The target was the sulfurtransferase complex subunit TusB from Zhongshania.

Target sequence: MRLHILNSPESLSRCQSLLVETDSLIFIEDAAVLACRQLSGVNADISLYALDDDLKRRGIIAASNVNAVTMEEFVDLCAEHSQCLSW

Starting antibody Fv, with heavy (H:) and light (L:) chains each numbered sequentially: VH: EVQLVESGGGLVQPGGSLRLSCAASGFSIRGYYMHWVRQAPGKGLEWVAYIYARSGDTSYADSVKGRFTISADTSKNTAYLQMNSLRAEDTAVYYCARDKDPPVRNSPLKYWGQGTLVTVSS VL: DIQMTQSPSSLSASVGDRVTITCRASQSINKALAWYQQKPGKAPKLLIYSADMLMSGVPSRFSGSGSGTDFTLTISSLQPEDFATYYCQQVYSTPFTFGQGTKVEIK

Predicted starting complex, target first:
Amino acid sequence: MRLHILNSPESLSRCQSLLVETDSLIFIEDAAVLACRQLSGVNADISLYALDDDLKRRGIIAASNVNAVTMEEFVDLCAEHSQCLSW
Amino acid sequence: EVQLVESGGGLVQPGGSLRLSCAASGFSIRGYYMHWVRQAPGKGLEWVAYIYARSGDTSYADSVKGRFTISADTSKNTAYLQMNSLRAEDTAVYYCARDKDPPVRNSPLKYWGQGTLVTVSS
Amino acid sequence: DIQMTQSPSSLSASVGDRVTITCRASQSINKALAWYQQKPGKAPKLLIYSADMLMSGVPSRFSGSGSGTDFTLTISSLQPEDFATYYCQQVYSTPFTFGQGTKVEIK
């Protein structure tokens, strides 16, 4: 299980072809805008997260299938995945 | 591959006790909400309890509060359901299940075991 | 506690039929609703989460809709492998209650 850490809207296009069903995505920083978009070509099994502080700072309300997490919860996600990849 | 294997079911008299086990593989239970869901013969699904071992967060259905205790042993990657003061209405197949999206507790149940039968009769 | 009421309790249908199952929550659960399929002797299988998000490997003839209190599961053209019992579950607040189930049978 891999956690993909995206820090810009363009990060998704860089990792999208590598995603498998057991992966997770977390949207941080400027990638937080992805939390309110429909993500074409991303399997619904993939778990979607966004850092809550980054959503609040940008006035973004995440879609119902995107899980807003605290920084502490983000650290927990990193610890529970076998790999973490930054994009 | 994620797998959940329940064990410990059997026949027990009313007032008796059983401990169910859910052995997990393919993931660490510490980071997931582990649930028990039961189904009486010919009946629907009833949510029983969850545990999130990382924080120790637990919750129980009212029908089992004070009688059942959910626990986890992360070193054995196993969740448990200790069932005390068993009643006939506790007769069911007991499923272990894992959530989809930890650490969020408001998450559906993605992986299920095959279930273990508990029969409470005199 | 949030009660989940499914309708109908059972239905008979033919292959190719459009089937609609409804689930009503006793209070708003936003979109915190999942649908499960269960075949005899098997564990439930998650079909849909967040009311309308179809899991991988679930055929596109399945769809979900709704928000608040009223939700539907639709099978657009029933197939032989779809004869099963279907459950909704709210995941809004504990206890995470299920509907009573809807049995879909061959006509």
């Amino acid at each position: 299980m891999r956690l993909h850490i995206l820090n810009s809207p363009e990060s998704l296009s860089r990792c999208q072809s590598l995603l498998v069903e057991t992966d997770s995505l977390i949207f941080i920083e400027d990638a937080a805008v992805l939390a309110c978009r429909q993500l074409s070509g991303v399997n619904a099994d993939i778990s979607l997260y966004a850092l809550d502080d980054d959503l609040k700072r940008r006035g973004i309300i995440a879609a119902s299938n995107v899980n807003a997490v605290t920084m502490e919860e983000f650290v927990d996600l990193c610890a529970e995945h076998s790999q973490c990849l930054s994009w | 591959e994620v797998q959940l294997v329940e064990s410990g079911g059997g026949l027990v008299q009313p007032g008796g006790s059983l401990r169910l086990s859910c052995a997990a593989s393919g993931f660490s239970i510490r980071g997931y909400y582990m649930h028990w869901v039961r189904q009486a013969p010919g009946k629907g699904l009833e949510w029983v309890a969850y545990i999130y071992a990382r924080s120790g967060d637990t919750s129980y259905a009212d029908s089992v509060k004070g009688r059942f205790t959910i626990s986890a042993d992360t070193s054995k990657n196993t969740a448990y359901l200790q069932m005390n003061s068993l009643r006939a209405e506790d007769t069911a197949v007991y499923y272990c299940a894992r959530d989809k999206d930890p650490p969020v507790r408001n998450s559906p149940l993605k992986y299920w075991g095959q279930g273990t039968l508990v029969t409470v009769s005199s | 506690d949030i009660q989940m009421t499914q309708s109908p309790s059972s239905l008979s249908a033919s292959v190719g039929d459009r089937v609609t199952i409804t689930c009503r929550a006793s209070q708003s659960i936003n979109k915190a609703l999942a649908w499960y399929q269960q075949k005899p002797g098997k564990a439930p299988k998650l079909l849909i989460y967040s009311a309308d998000m179809l899991m991988s490997g679930v055929p596109s003839r399945f769809s979900g809709s709704g928000s608040g209190t009223d939700f539907t599961l639709t099978i657009s053209s029933l197939q032989p492998e779809d004869f099963a019992t279907y459950y909704c579950q709210q995941v809004y607040s504990t206890p995470f209650t299920f509907g009573q189930g809807t049995k879909v049978e061959i006509k």

All structures and binding effects described here came from computation rather than measurement.

The first mutant was H:Ile29Val/H:Pro102Leu/H:Val104Ile. H:Ile29 in CDR-H1 made no steady contact, while in CDR-H3, H:Pro102 formed a backbone hydrogen bond to target Tyr49 and H:Val104 rested on target Asn67. Predicted affinity fell relative to the starting design, which remained the running best. H:Leu102 kept the hydrogen bond and reached target Leu77 and Glu80, H:Ile104 added Tyr49, and H:Val29 stayed off the target. These contacts did not explain the loss.

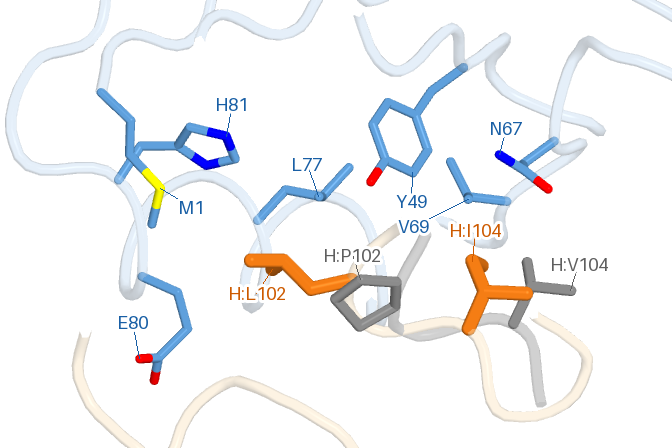
H:Pro102Leu and H:Val104Ile near target Tyr49, Asn67, Leu77 and Glu80, with old side chains in gray, new ones in orange and target residues in blue. Only one of the repeated predictions is pictured each time, with dashes for its possible hydrogen bonds; the discussion ignores those that don't recur across predictions.

In H:Gly31Arg/H:Pro103Glu/H:Val104Leu, the glycine had only grazed target Glu80, the proline had lain against helical Glu73 and Leu77, and the valine against Asn67. This binder was predicted to underperform the running best by a wide margin. H:Arg31 met target Met1 and Glu80, and H:Leu104 covered Tyr49 and Asn67, but H:Glu103 brought a negative charge close to Glu80. Repulsion there was a plausible cause, though H:Asp101 also lost touch with Asn67 and L:Ser56 lost its hydrogen bond to Glu21.

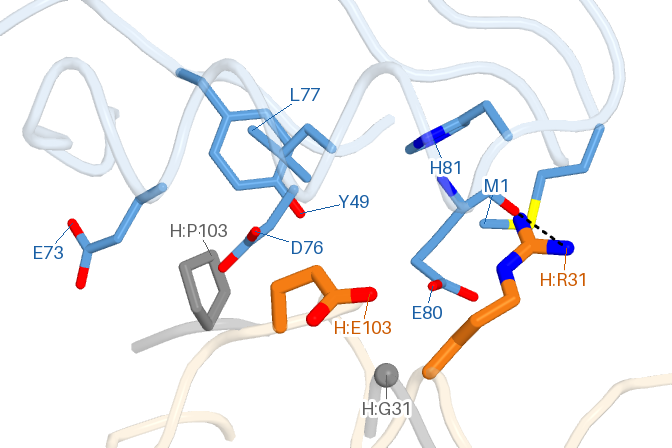
H:Pro103Glu and H:Gly31Arg near target Met1, Leu77 and Glu80.

H:Pro102Leu/H:Pro103Ile/H:Val104Ile replaced the CDR-H3 stretch that touched target Tyr49, Glu73, Leu77 and Asn67. The computed verdict was strongly stabilizing for binding, and the mutant became the running best. H:Leu102 retained the backbone bond to Tyr49 and nestled against Met1, Glu80 and His81; H:Ile103 spanned Glu73, Asp76 and Leu77; H:Ile104 covered Tyr49 and Asn67. Larger aliphatic side chains probably buried more surface, outweighing the same H:Asp101 and L:Ser56 losses seen in the previous mutant. Two of these substitutions had fared worse alongside H:Ile29Val, so either H:Ile103 helped or H:Val29 had hurt, or both.

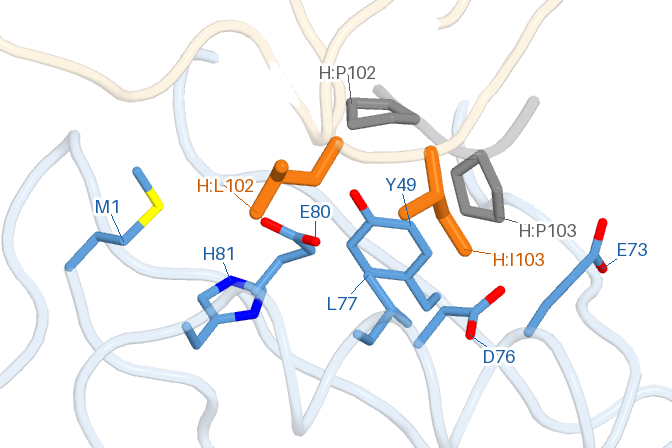
H:Pro102Leu and H:Pro103Ile among target Met1, Tyr49, Glu73, Asp76, Leu77, Glu80 and His81.

Next came H:Gly31Arg/H:Arg54Asn/L:Ser50Thr. H:Gly31 skimmed target Glu80, H:Arg54 in CDR-H2 formed salt bridges with Asp76 and Glu80, and L:Ser50 in CDR-L2 touched Ser64 and Asn65, hydrogen bonding to the Ser64 backbone. Upon these substitutions, the complex was predicted to form about as readily, and the running best was kept. H:Arg31 took over the salt bridges that H:Asn54 could not make, suggesting that either loop could supply the positive charge. L:Thr50 stayed in place without the hydrogen bond, H:Arg30 lost its bridge to Glu80, and H:Leu102 left Met1 and His81.

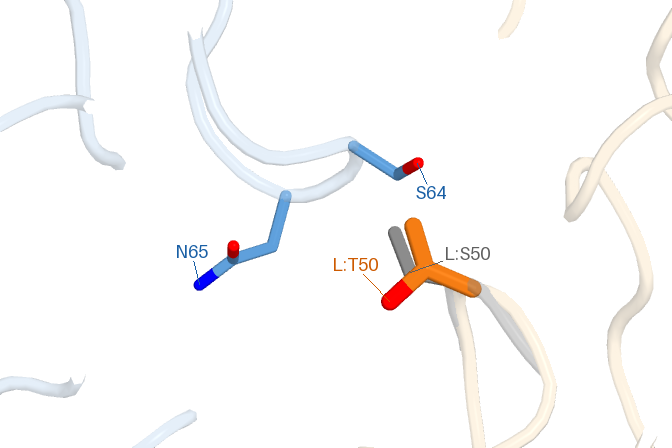
L:Ser50Thr beside target Ser64 and Asn65.

H:Asp99Pro altered a CDR-H3 residue with no steady target contact. For this variant, modelled affinity rose, and the substitution was carried forward into the running best. The proline did not touch the target either, but neighbouring H:Lys100 gained a hydrogen bond to the backbone of target Ile46. Proline may have held the loop in a suitable shape, and removing a negative charge may also have helped against this acidic surface.

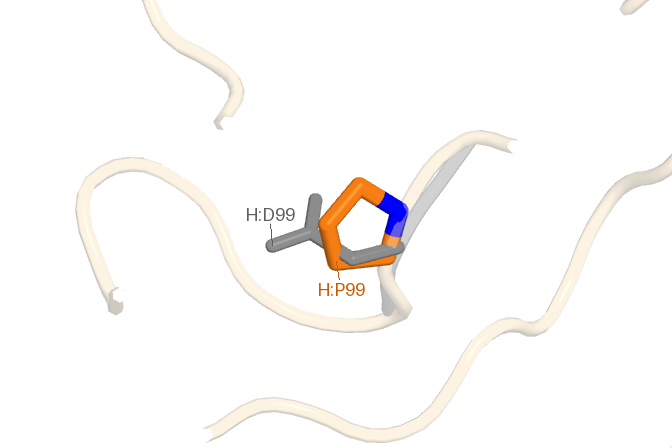
H:Asp99Pro, with no target residue close enough to be drawn.

H:Arg30His/H:Asp101Gln/L:Met53Lys changed an arginine that paired with target Glu80, an aspartate hydrogen bonded to Ser47, and a methionine lying on Asn65. The resulting binder fell short of the running best in predicted binding. H:His30 offered Glu80 a hydrogen bond in place of the salt bridge, H:Gln101 only brushed Ser47, Tyr49 and Asn67, and L:Lys53 remained on Asn65. Weaker polar pairing at either heavy-chain position could have been responsible.

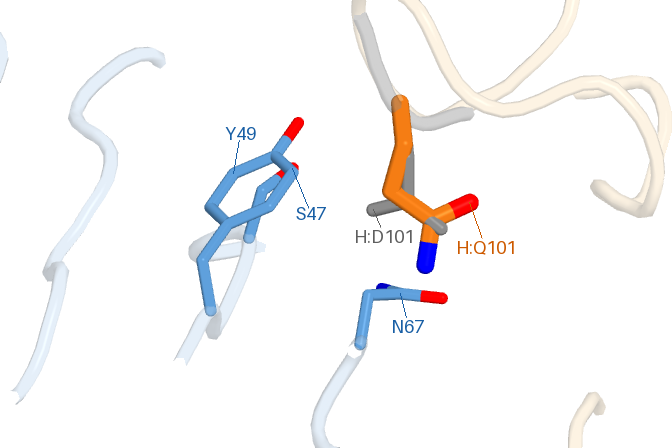
H:Asp101Gln near target Ser47, Tyr49 and Asn67.

H:Gly31Asn put a side chain on the CDR-H1 glycine at the fringe of target Glu80. It was computed to be destabilizing for binding and was not kept. H:Asn31 leaned on Glu80 and hydrogen bonded to it, and H:Leu102 picked up Leu77, so the contacts did not account for the result. A neutral hydrogen bond to an exposed carboxylate may barely repay the cost of displacing water.

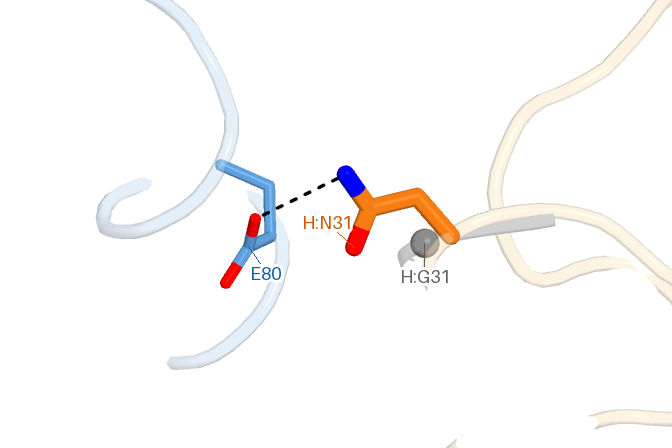
H:Gly31Asn beside target Glu80.

In H:Arg30Asn/H:Ile103Glu/L:Tyr49Phe, the arginine had bridged to target Glu80 and the isoleucine had covered Glu73 and Leu77. The framework tyrosine had touched Ala44 and Asn65 and hydrogen bonded to the Ala44 backbone. With these changes, the modelled complex formed less readily. H:Asn30 made only a hydrogen bond to Glu80, H:Glu103 sat near the like charge of Asp76, and L:Phe49, lacking a hydroxyl, kept just its packing on Ala44. Each could have cost something, and glutamate at H:103 again faced an acidic neighbour.

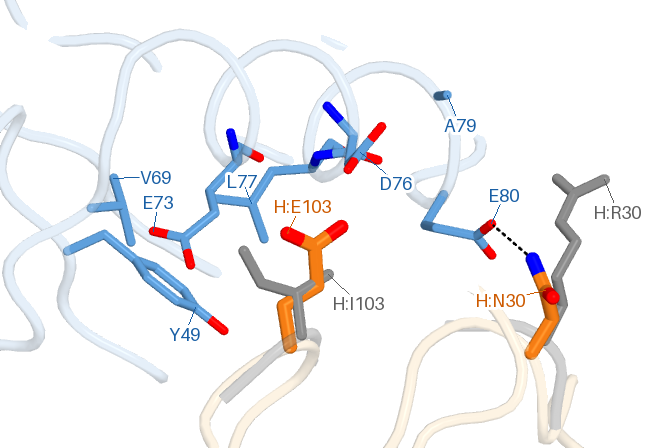
H:Ile103Glu and H:Arg30Asn near target Glu73, Asp76, Leu77 and Glu80.

H:Arg54Ile/H:Ile103Thr/L:Met55Phe replaced the arginine paired with target Asp76 and Glu80, the isoleucine on Glu73 and Leu77, and a methionine that scarcely reached Asp45. Predicted affinity dropped below that of the running best. H:Ile54 still touched both acids but could not offset their charge, and H:Thr103 lay on Asp76 and Leu77. L:Phe55 settled against Asp45, while H:Lys100 and H:Lys110 lost their packing and salt bridge there, respectively. The lost charge pairs probably outweighed new hydrogen bonds from H:Tyr52 and L:Ser56.

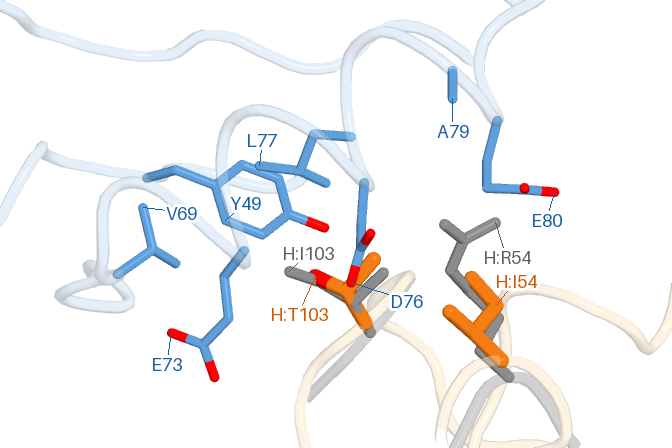
H:Ile103Thr and H:Arg54Ile near target Glu73, Asp76, Leu77 and Glu80.

H:Arg54Lys/H:Lys100Glu/L:Leu54Phe involved the same arginine, the lysine that hydrogen bonded to the backbone of target Asp45 and Ile46, and a leucine at the edge of Ala44. This binder was predicted to trail the running best by far. H:Lys54 preserved the salt bridges and L:Phe54 remained peripheral, but H:Glu100 lost the backbone bonds and merely grazed Ser47. The charge reversal was the likeliest cause, since glutamate cannot donate to backbone carbonyls and would be unwelcome near Asp45. Several light-chain contacts also disappeared.

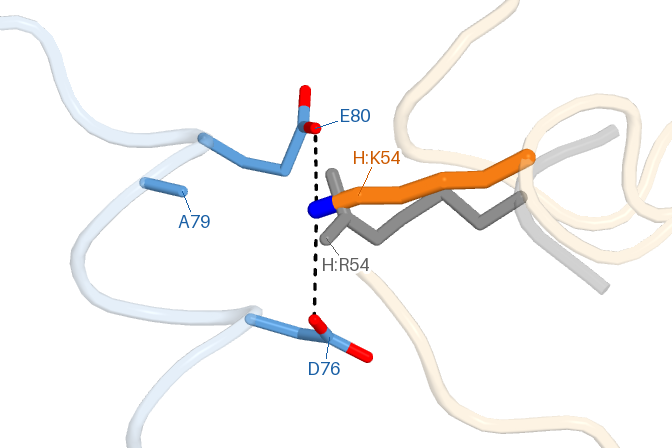
H:Arg54Lys near target Asp76, Ala79 and Glu80.

H:Leu102Phe enlarged the residue that sat against target Met1, Glu80 and His81 and bonded through its backbone to Tyr49. The calculation rated it destabilizing for binding. H:Phe102 kept all these partners, but H:Lys100 lost its hydrogen bond to Ile46. The rigid ring may have fitted less comfortably than leucine and nudged the loop.

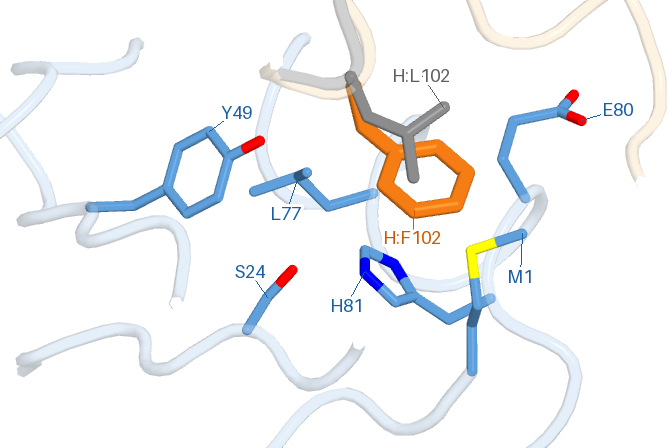
H:Leu102Phe among target Met1, Tyr49, Leu77, Glu80 and His81.

H:Tyr32Leu removed a CDR-H1 ring that lightly touched target Met1. Upon this substitution, the complex was expected to form about as readily, leaving the running best unchanged. H:Leu32 made no steady contact, while H:Ile103 gained Asp76 and H:Leu102 lost Glu80. The tyrosine appeared to contribute little to this interface.

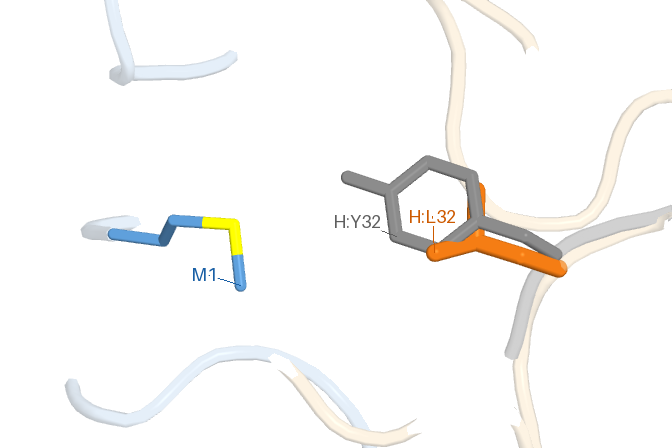
H:Tyr32Leu near target Met1.

H:Asp101Glu/H:Ile103Leu/H:Ile104Val made conservative changes to the residues on target Ser47, on Glu73 and Leu77, and on Tyr49 and Asn67, respectively. Computed affinity fell sharply relative to the running best. The longer H:Glu101 hydrogen bonded to Asn67 instead of Ser47, H:Leu103 traded Glu73 for Asp76, and the shorter H:Val104 no longer reached Tyr49. Side-chain length and branching seemed to matter here, although the loss could not be assigned to one position.

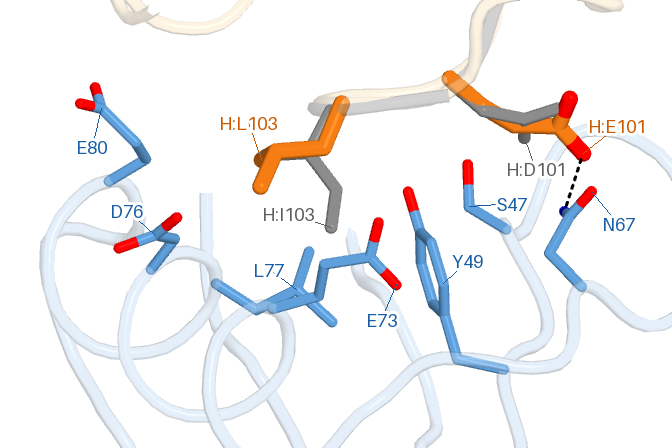
H:Ile103Leu and H:Asp101Glu near target Ser47, Asn67, Glu73, Asp76 and Leu77.

L:Leu54Ile changed a CDR-L2 residue in only glancing contact with target Ala44. The binder roughly matched the running best in predicted binding and did not replace it. L:Ile54 was equally marginal, and L:Ser56 gained a hydrogen bond to Asp45. The position probably lay too far out for the change in branching to matter.

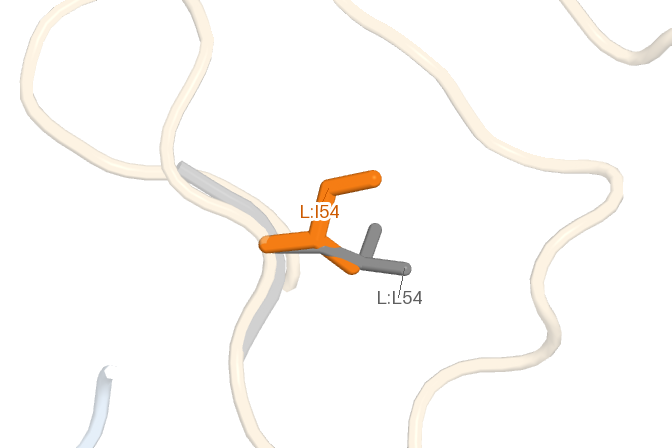
L:Leu54Ile, with no target residue near enough to be drawn.

In H:Tyr52Trp/H:Asp101Asn/L:Lys31Leu, the tyrosine had brushed target Asp76, the aspartate had hydrogen bonded to Ser47, and the CDR-L1 lysine had rested on Ser64. The combination was modelled as destabilizing for binding. H:Asn101 and L:Leu31 kept their partners, whereas H:Trp52 had no steady contact. H:Arg54 no longer lay against Glu80, and L:Ser50 left Asn65. These small shifts may have added up, but no cause stood out.

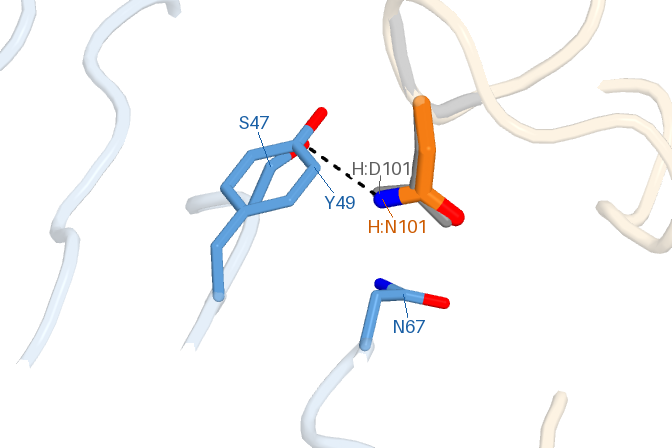
H:Asp101Asn near target Ser47, Tyr49 and Asn67.

H:Lys100Arg/L:Ser50Trp/L:Ser56Leu replaced residues that hydrogen bonded to the target backbone: the lysine at Asp45 and Ile46, L:Ser50 at Ser64, and L:Ser56 at Asp45. With these substitutions, the predicted complex formed much less readily. H:Arg100 bonded to Ala44 and Ile46 instead. L:Trp50 and L:Leu56 still touched Ser64 and Asp45 but without hydrogen bonds, and L:Tyr49 lost its packing on Ala44. Bulky side chains probably suited these polar loops poorly.

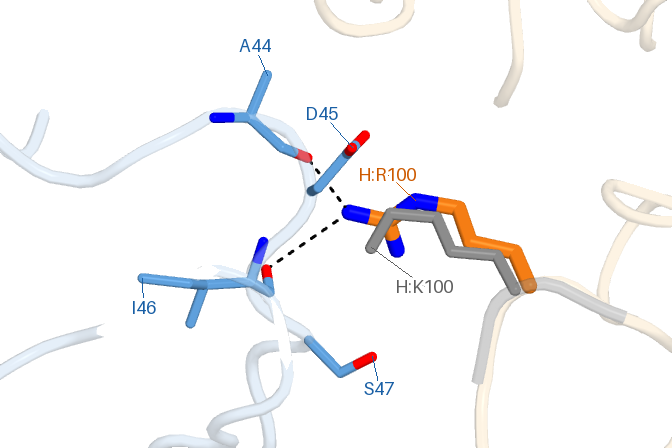
H:Lys100Arg beside target Ala44, Asp45, Ile46 and Ser47.

The best design overall carried H:Asp99Pro/H:Pro102Leu/H:Pro103Ile/H:Val104Ile. It was predicted to bind far better than the starting Fv, with a confidently modelled interface.

Final sequence: VH: EVQLVESGGGLVQPGGSLRLSCAASGFSIRGYYMHWVRQAPGKGLEWVAYIYARSGDTSYADSVKGRFTISADTSKNTAYLQMNSLRAEDTAVYYCARPKDLIIRNSPLKYWGQGTLVTVSS VL: DIQMTQSPSSLSASVGDRVTITCRASQSINKALAWYQQKPGKAPKLLIYSADMLMSGVPSRFSGSGSGTDFTLTISSLQPEDFATYYCQQVYSTPFTFGQGTKVEIK

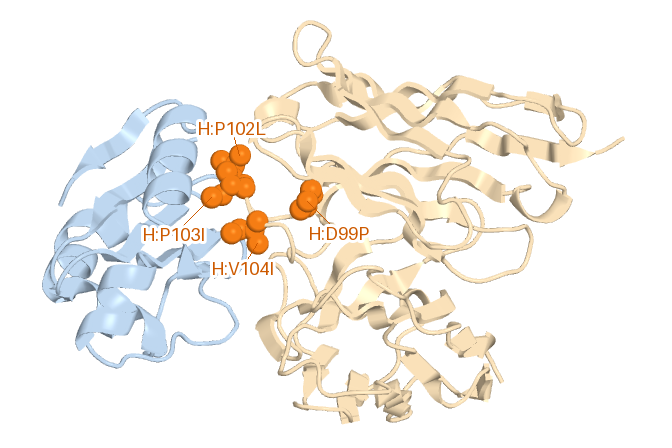
The whole final complex, with the target in pale blue, the binder in pale orange and side chains that differ from the start as orange spheres.

Against TusB, the predictions favored an aliphatic CDR-H3 core flanked by positive charge. The core was leucine at H:102 against target Met1, Glu80 and His81, with a backbone bond to Tyr49; isoleucine at H:103 on Glu73 and Leu77; and isoleucine at H:104 on Tyr49 and Asn67. Proline at H:99 helped without touching the target, and every mutant replacing the aspartate at H:101, which bonded to Ser47, fared worse, though always with other changes.

Target Asp76 and Glu80 were best served by basic residues, here H:Arg30 and H:Arg54, while the loop around Asp45 was held by H:Lys100 and H:Lys110. On the light chain, the predictions favored keeping L:Tyr49 and the small L:Ser50 and L:Ser56 for hydrogen bonds to the target backbone. They argued against phenylalanine at H:102 and asparagine at H:31 and, less directly because these came in combinations, against acids at H:100 or H:103 and bulky replacements for the CDR-L2 serines.